Reading the substitutions in a nanobody against PqqD

The target is coenzyme PQQ synthesis protein D (PqqD) from Actinomycetes: METFLRSELELAVTEYGAVLLDLRDGQYWQLSRTAARVVQALRDGRGRDGAVADLTSHFDVAVERARQDVDTLLDELRSAGLAVR

The starting nanobody, numbered sequentially along its chain, is: QVQLVESGGGSVQAGGSLRLSCAASGSTSNLLIMGWFRQAPGKEREGVAALVVDIDSAYYANSVKGRFTVSLDNAKNTVYLQMNSLKPEDTALYYCAAVKPRDGYVHRGGEFAYWGQGTQVTVSA

The two are predicted to dock like this:
């Protein structure tokens, strides 16, 4: 099952990560740099594999660790209500 | 630790303009987001506009895009909401709100931590 971001969210990339905004509900989410990369990959349609590639490229981590981190972050995004499926 | 004081509300006819101000004081050096919210009688409070402070990027609700502009004067620690082409549907109590950064991978804010007392905007037909 593929994970997609909610389409209504505005993404603001910052020096320390990112902010997602849903002004219709008045809600926001603060993302770490790692989480921001995962969210950007999802938004670009690059999915889980794209997020893993971004982490290994930008954070000098092994692929197995990157997969674990991405899966954890996807679960957190779903729990926070940011991801469809 | 952060105090927010709104001003600039009032009554105008449809098509008119108002400029709201929100002066921030206290520990303001690291605010993450400053935003404007509004609540009409019998309705839920809704977001109107928000500014992500460190990159000076503004975001707007669809109902106000093209009519409202949010901006920040860093020297005065004041955020403004310029409201043009006002409609009766814009009648509401307008609140300034702010939040500071928190630690964590994904941190749902949900609610802004600091709120002003609100300023009334009334737009007559």

All structures and outcomes here are computed predictions, not measurements of binding.

What happens when G104A adds a methyl group to the binder's CDR3? The prediction is essentially unchanged. Alanine, like glycine, only grazes target S32, and a contact between binder I33 and target V19 lapses at no evident cost. The starting sequence remains the working design.

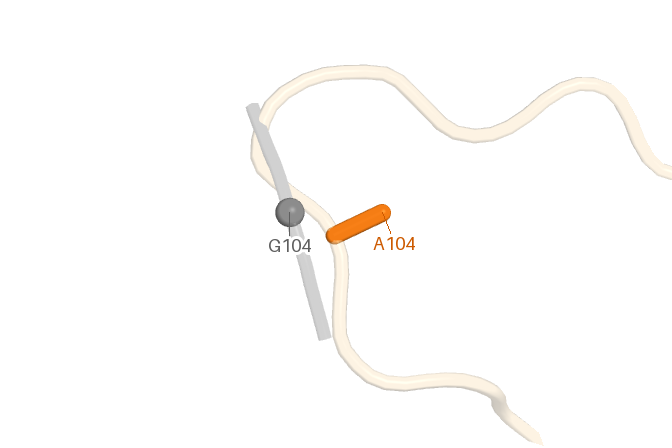
G104A, with no target residue near enough to draw; close-ups show the old side chain in gray, the new in orange and target residues in blue. Throughout, dashed lines are the polar contacts of just the one model drawn; the text counts only contacts that most of the models share.

How does H107I, further along CDR3, fare? The modelled interface improves. Histidine made a backbone hydrogen bond with target Q30, whereas isoleucine nestles among target W29, L31 and the helix residues L73, E76 and L77. The backbone bonds also move along by one binder residue: the bond to target S32 passes from Y105 to V106, and the bond to target Q30 passes to R108. A branched, nonpolar side chain probably suits this largely hydrophobic patch and may settle the loop in its new register. This mutant becomes the working design.

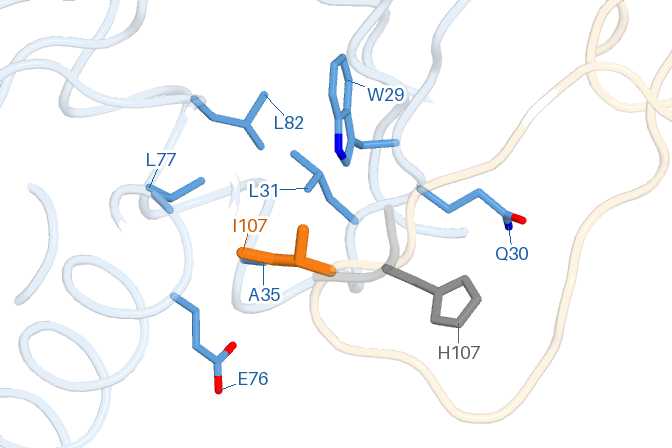
H107I with target W29, Q30, L31, A35, E76, L77 and L82.

What about R108Y next door? It comes out ahead in the prediction. Tyrosine keeps arginine's backbone bond with target Q30 and adds packing against target Y28, although binder I107 loses touch with target W29. An aromatic ring plausibly covers this strand surface better than a flexible, charged chain. R108Y is carried forward.

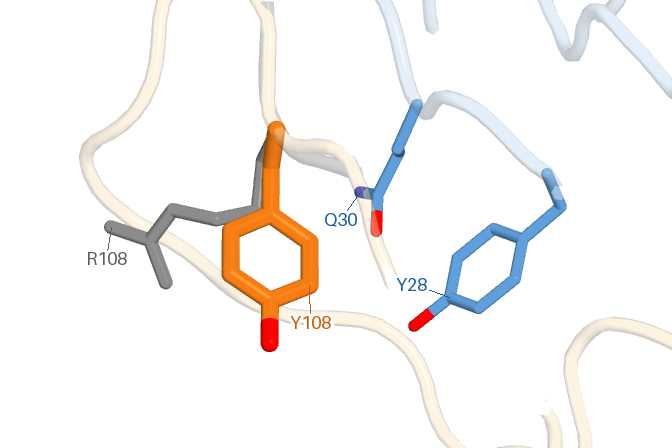
R108Y with target Y28 and Q30.

Does it matter if V52N makes a CDR2 side chain polar? The modelled interface deteriorates. Valine rested against target A12, while asparagine only skims target A12, T14 and V19. Binder Y59 gains target L21, but binder L32 loses target Y28. The likely problem is an amide on a mostly nonpolar surface with no hydrogen bond to compensate. V52 stays.

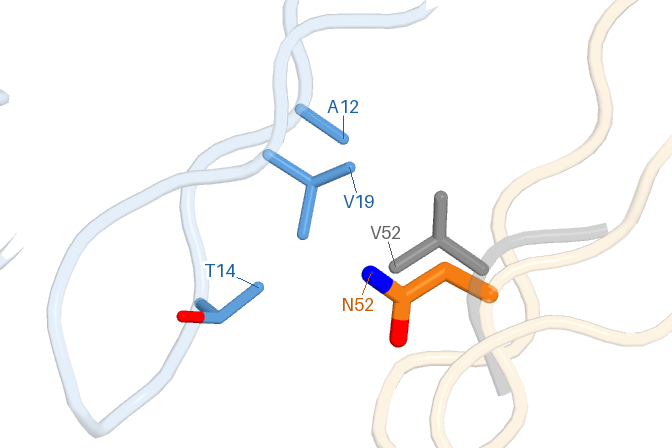
V52N with target A12, T14 and V19.

What does F112L do near the end of CDR3? The mutant comes out about level. Phenylalanine lay against target L21 and G26, and the smaller leucine merely brushes target G26 and Y28. A new backbone bond between framework G47 and target R24 may offset the lost packing. The working design keeps F112.

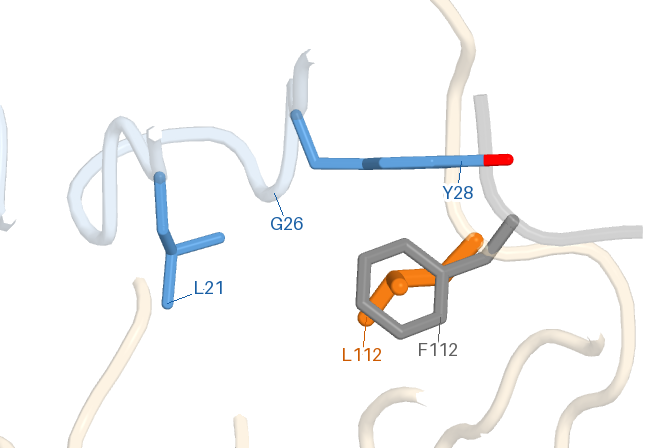
F112L with target L21, G26 and Y28.

How do P101F and V106E, both in CDR3, behave together? The modelled interface improves. Phenylalanine presses against target Q30, which proline hardly reached. Glutamate preserves valine's backbone bond with target S32 and its contact with target L73, and adds a side-chain hydrogen bond to S32. Elsewhere, binder V52 gains target V19 and binder Y59 regains target L21, while binder Y108 shifts its packing from target Y28 to Q30, which binder L32 leaves. Either the larger ring or the added hydrogen bond could be responsible, since neither substitution is tested alone. Both enter the working design.

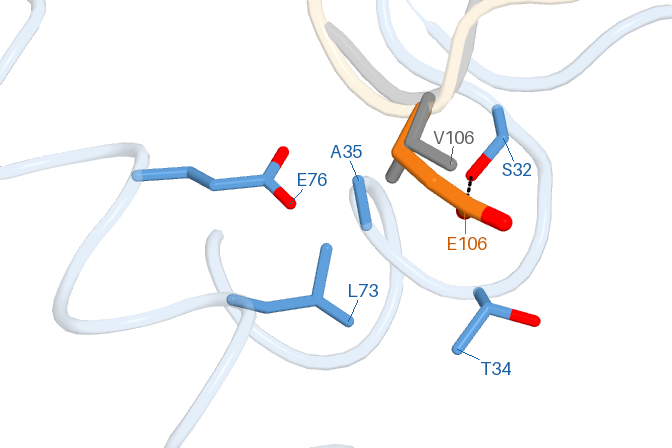
V106E with target S32, T34, A35, L73 and E76.

What follows when D54S removes a negative charge from CDR2? The prediction hardly moves. Aspartate sat loosely beside target T14 and Y16, and serine forms a hydrogen bond with target E15. A bond at this probably exposed edge may be worth little more than one with water. D54 is retained.

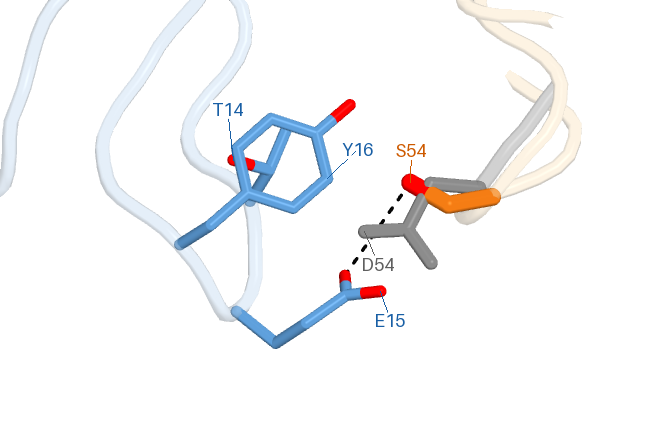
D54S with target T14, E15 and Y16.

And if A113D places a charge at the end of CDR3? The result is a tie with the working design. Alanine had no consistent contact with the target, and aspartate only just reaches target Y28, so the charge presumably stays in solvent. The substitution is not kept.

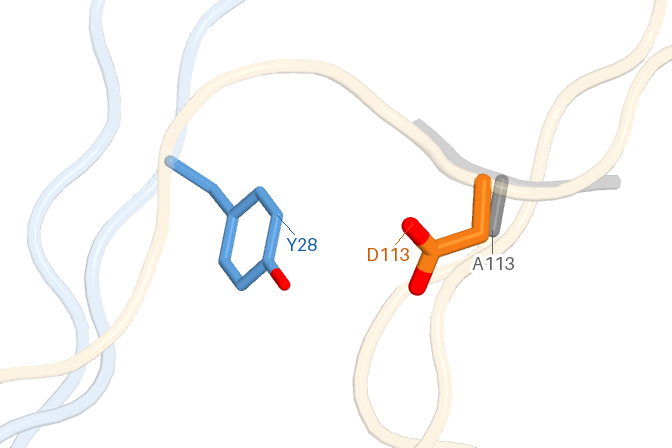
A113D with target Y28.

How does V99L, a slightly longer hydrophobic side chain in CDR3, compare? It falls behind in the prediction. Leucine meets target Y28 just as valine did, but other contacts suffer: binder L32 loses Y28, and binder I33 and V52 both lose target V19. The different shape may nudge CDR1 and CDR2 away from the target's strands. V99 stays.

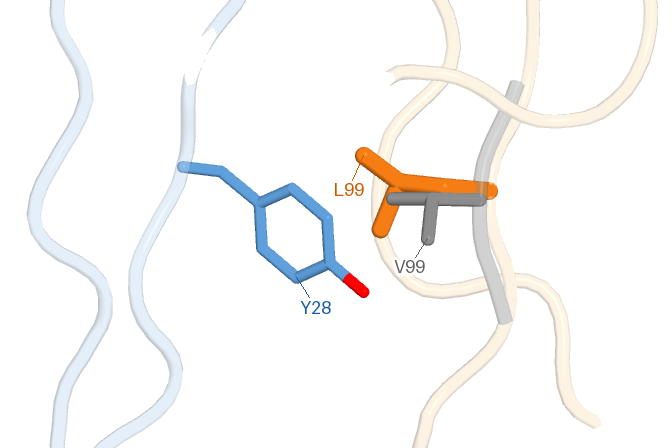
V99L with target Y28.

What is the effect of I33T in CDR1? The modelled interface deteriorates. Isoleucine fitted against target V19 and Y28, whereas threonine makes only glancing contact with target V19 and L21. Binder L32 also replaces binder Y108 against target Q30. Being shorter and more polar, threonine probably leaves this hydrophobic spot underfilled, and I33 is retained.

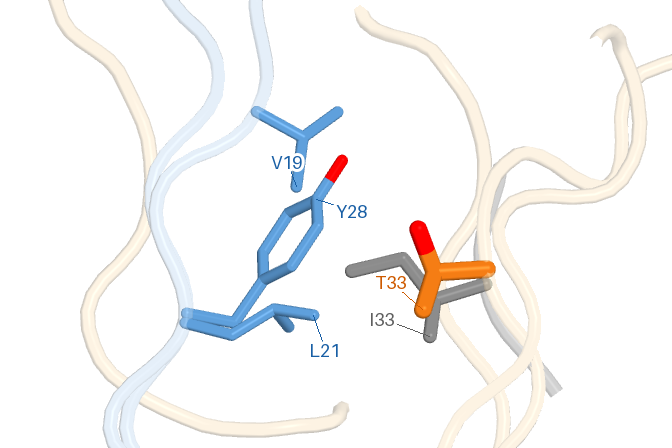
I33T with target V19, L21 and Y28.

Where does pairing I107H with G110K in CDR3 lead? The mutant comes out far behind in the prediction. Position 107 gives up target L31, E76 and L77, and the histidine instead lies against target Y28, hydrogen bonds to it and pairs with the backbone of target Q30. Glycine's backbone bond with target Y28 disappears, leaving lysine loosely near target D25, G26 and Q27. Binder L32, V52 and Y59 also lose strand contacts, despite some new contacts elsewhere. Losing the hydrophobic anchor fits the earlier result at 107, but the lysine may share the blame. Neither substitution is kept.

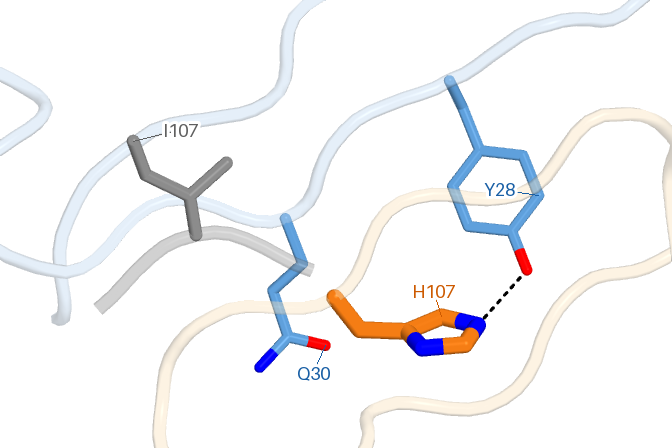
I107H with target Y28 and Q30, the old binder overlaid on the new pose.

What does G110Q do on its own? Here the modelled interface deteriorates. Glutamine keeps the backbone bond with target Y28 and even packs against that residue, yet binder Y59 loses target L21 and binder Y108 cedes its packing against target Q30 to binder L32. Glycine may allow a backbone shape or close approach that larger residues disturb, which would fit the lysine mutant too. G110 stays.

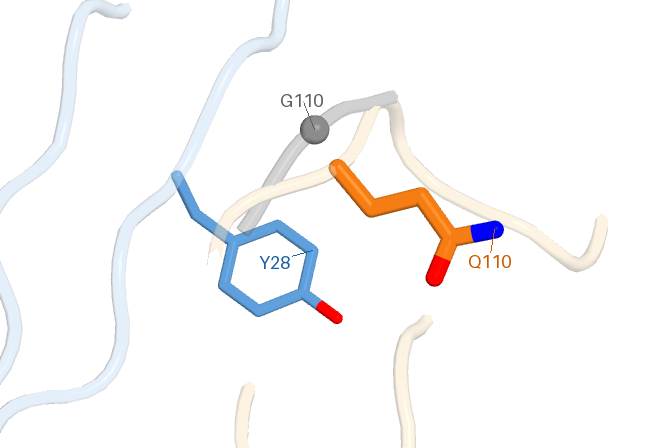
G110Q with target Y28.

How does the prediction respond to R102A with E111R, which relocates an arginine within CDR3? It stays about the same. Alanine maintains the hydrogen bond to target Q30, which uses the binder's backbone. At 111, glutamate was only faintly in contact with target G26 and Y28, while arginine bonds to the backbone of target D25 and leans on target Q27. These additions bring no net gain, and the pair is set aside.

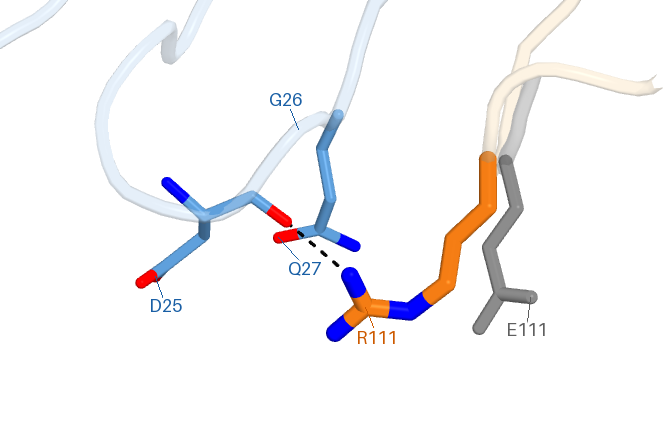
E111R with target D25, G26 and Q27.

What if D54G removes that CDR2 side chain altogether? The mutant is on a par with the working design. Aspartate's slight contact with target T14 and Y16 vanishes and nothing steady replaces it, suggesting that this side chain contributes little. The working design is unchanged.

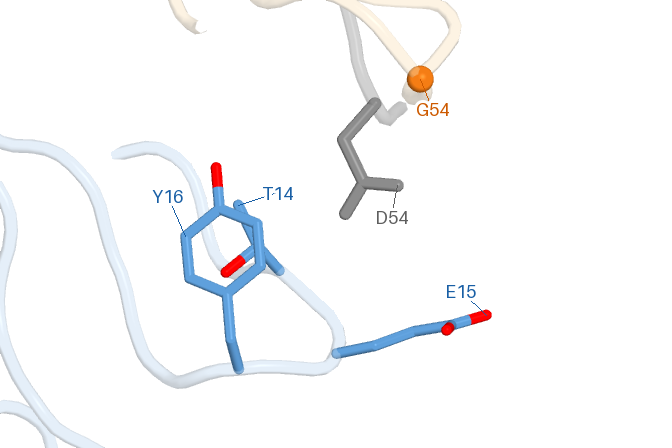
D54G with target T14, E15 and Y16.

What comes of combining D54S and A113D? Together they leave the prediction much as it was. Serine now only grazes target T14, without its earlier bond to target E15, and the new aspartate again skims target Y28. Both positions appear peripheral, and neither substitution is adopted.

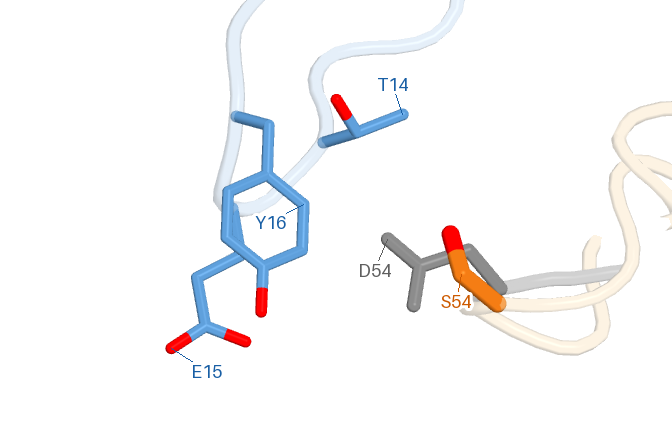
D54S with target T14, E15 and Y16.

How does Y105L in CDR3 turn out? It comes out behind in the prediction. Both side chains have only marginal contact with target S32, so direct contacts do not explain the result. Binder Y108 loses its packing against target Q30, while binder L32 gains Q30 and binder I107 gains target L73. Tyrosine may help shape the loop, and it stays.

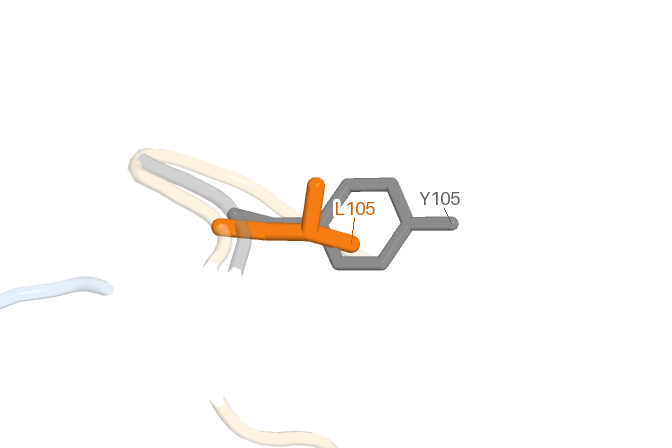
Y105L, with no target residue near enough to draw.

What does A50P change at the start of CDR2? Overall, the modelled interface holds steady. Proline sits against target L21 and L23, which alanine scarcely reached, and binder D54 settles against target Y16. Proline's backbone constraints may cancel the benefit of closer packing. A50 is retained.

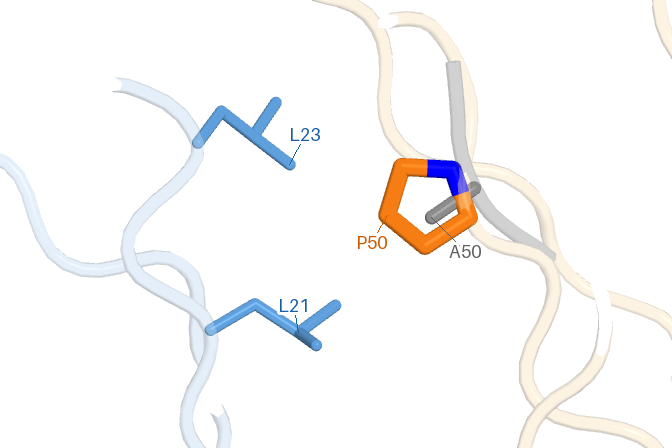
A50P with target L21 and L23.

Does R102K, exchanging one positive CDR3 side chain for another, make a difference? No appreciable one appears in the prediction. Lysine keeps the backbone hydrogen bond to target Q30, as alanine did, so the side chain seems secondary here. R102 stays.

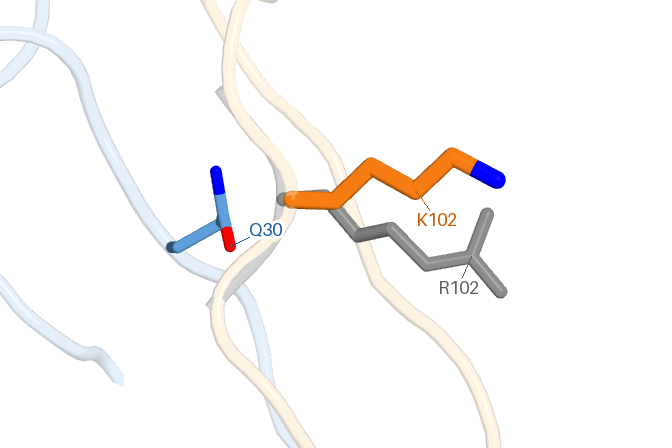
R102K with target Q30.

The best design carries P101F, V106E, H107I and R108Y. It comes out far ahead of the starting nanobody in the prediction, with a confidently modelled interface, and its sequence is: QVQLVESGGGSVQAGGSLRLSCAASGSTSNLLIMGWFRQAPGKEREGVAALVVDIDSAYYANSVKGRFTVSLDNAKNTVYLQMNSLKPEDTALYYCAAVKFRDGYEIYGGEFAYWGQGTQVTVSA

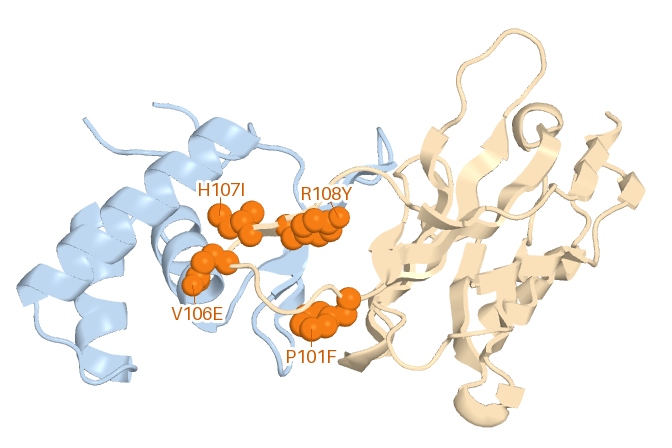
The final complex, with the target pale blue, the binder pale orange and the side chains that differ from the start as orange spheres.

Against this target, the predictions favor a CDR3 that runs along the strand edge, with binder E106, Y108 and G110 making backbone bonds to target S32, Q30 and Y28, respectively. They favor a branched hydrophobic residue at 107 against target L31, E76 and L77, and an aromatic one at 108. Phenylalanine at 101, beside target Q30, and glutamate at 106, bonding to target S32, are favored as a pair.

On the target's strand face, the predictions favor closely fitting nonpolar side chains: binder I33 against target V19 and Y28, V52 against target A12 and V19, and V99 against target Y28. Binder L32, I55, Y59 and framework F37 and G47 extend the contact, though they are not varied. Binder positions 50, 54, 102, 104 and 111 to 113 tolerate the substitutions tried without a predicted gain. The changes to avoid, by these predictions, are polar residues at 33 and 52, leucine at 99 or 105, a return to histidine at 107, and a large side chain in place of G110.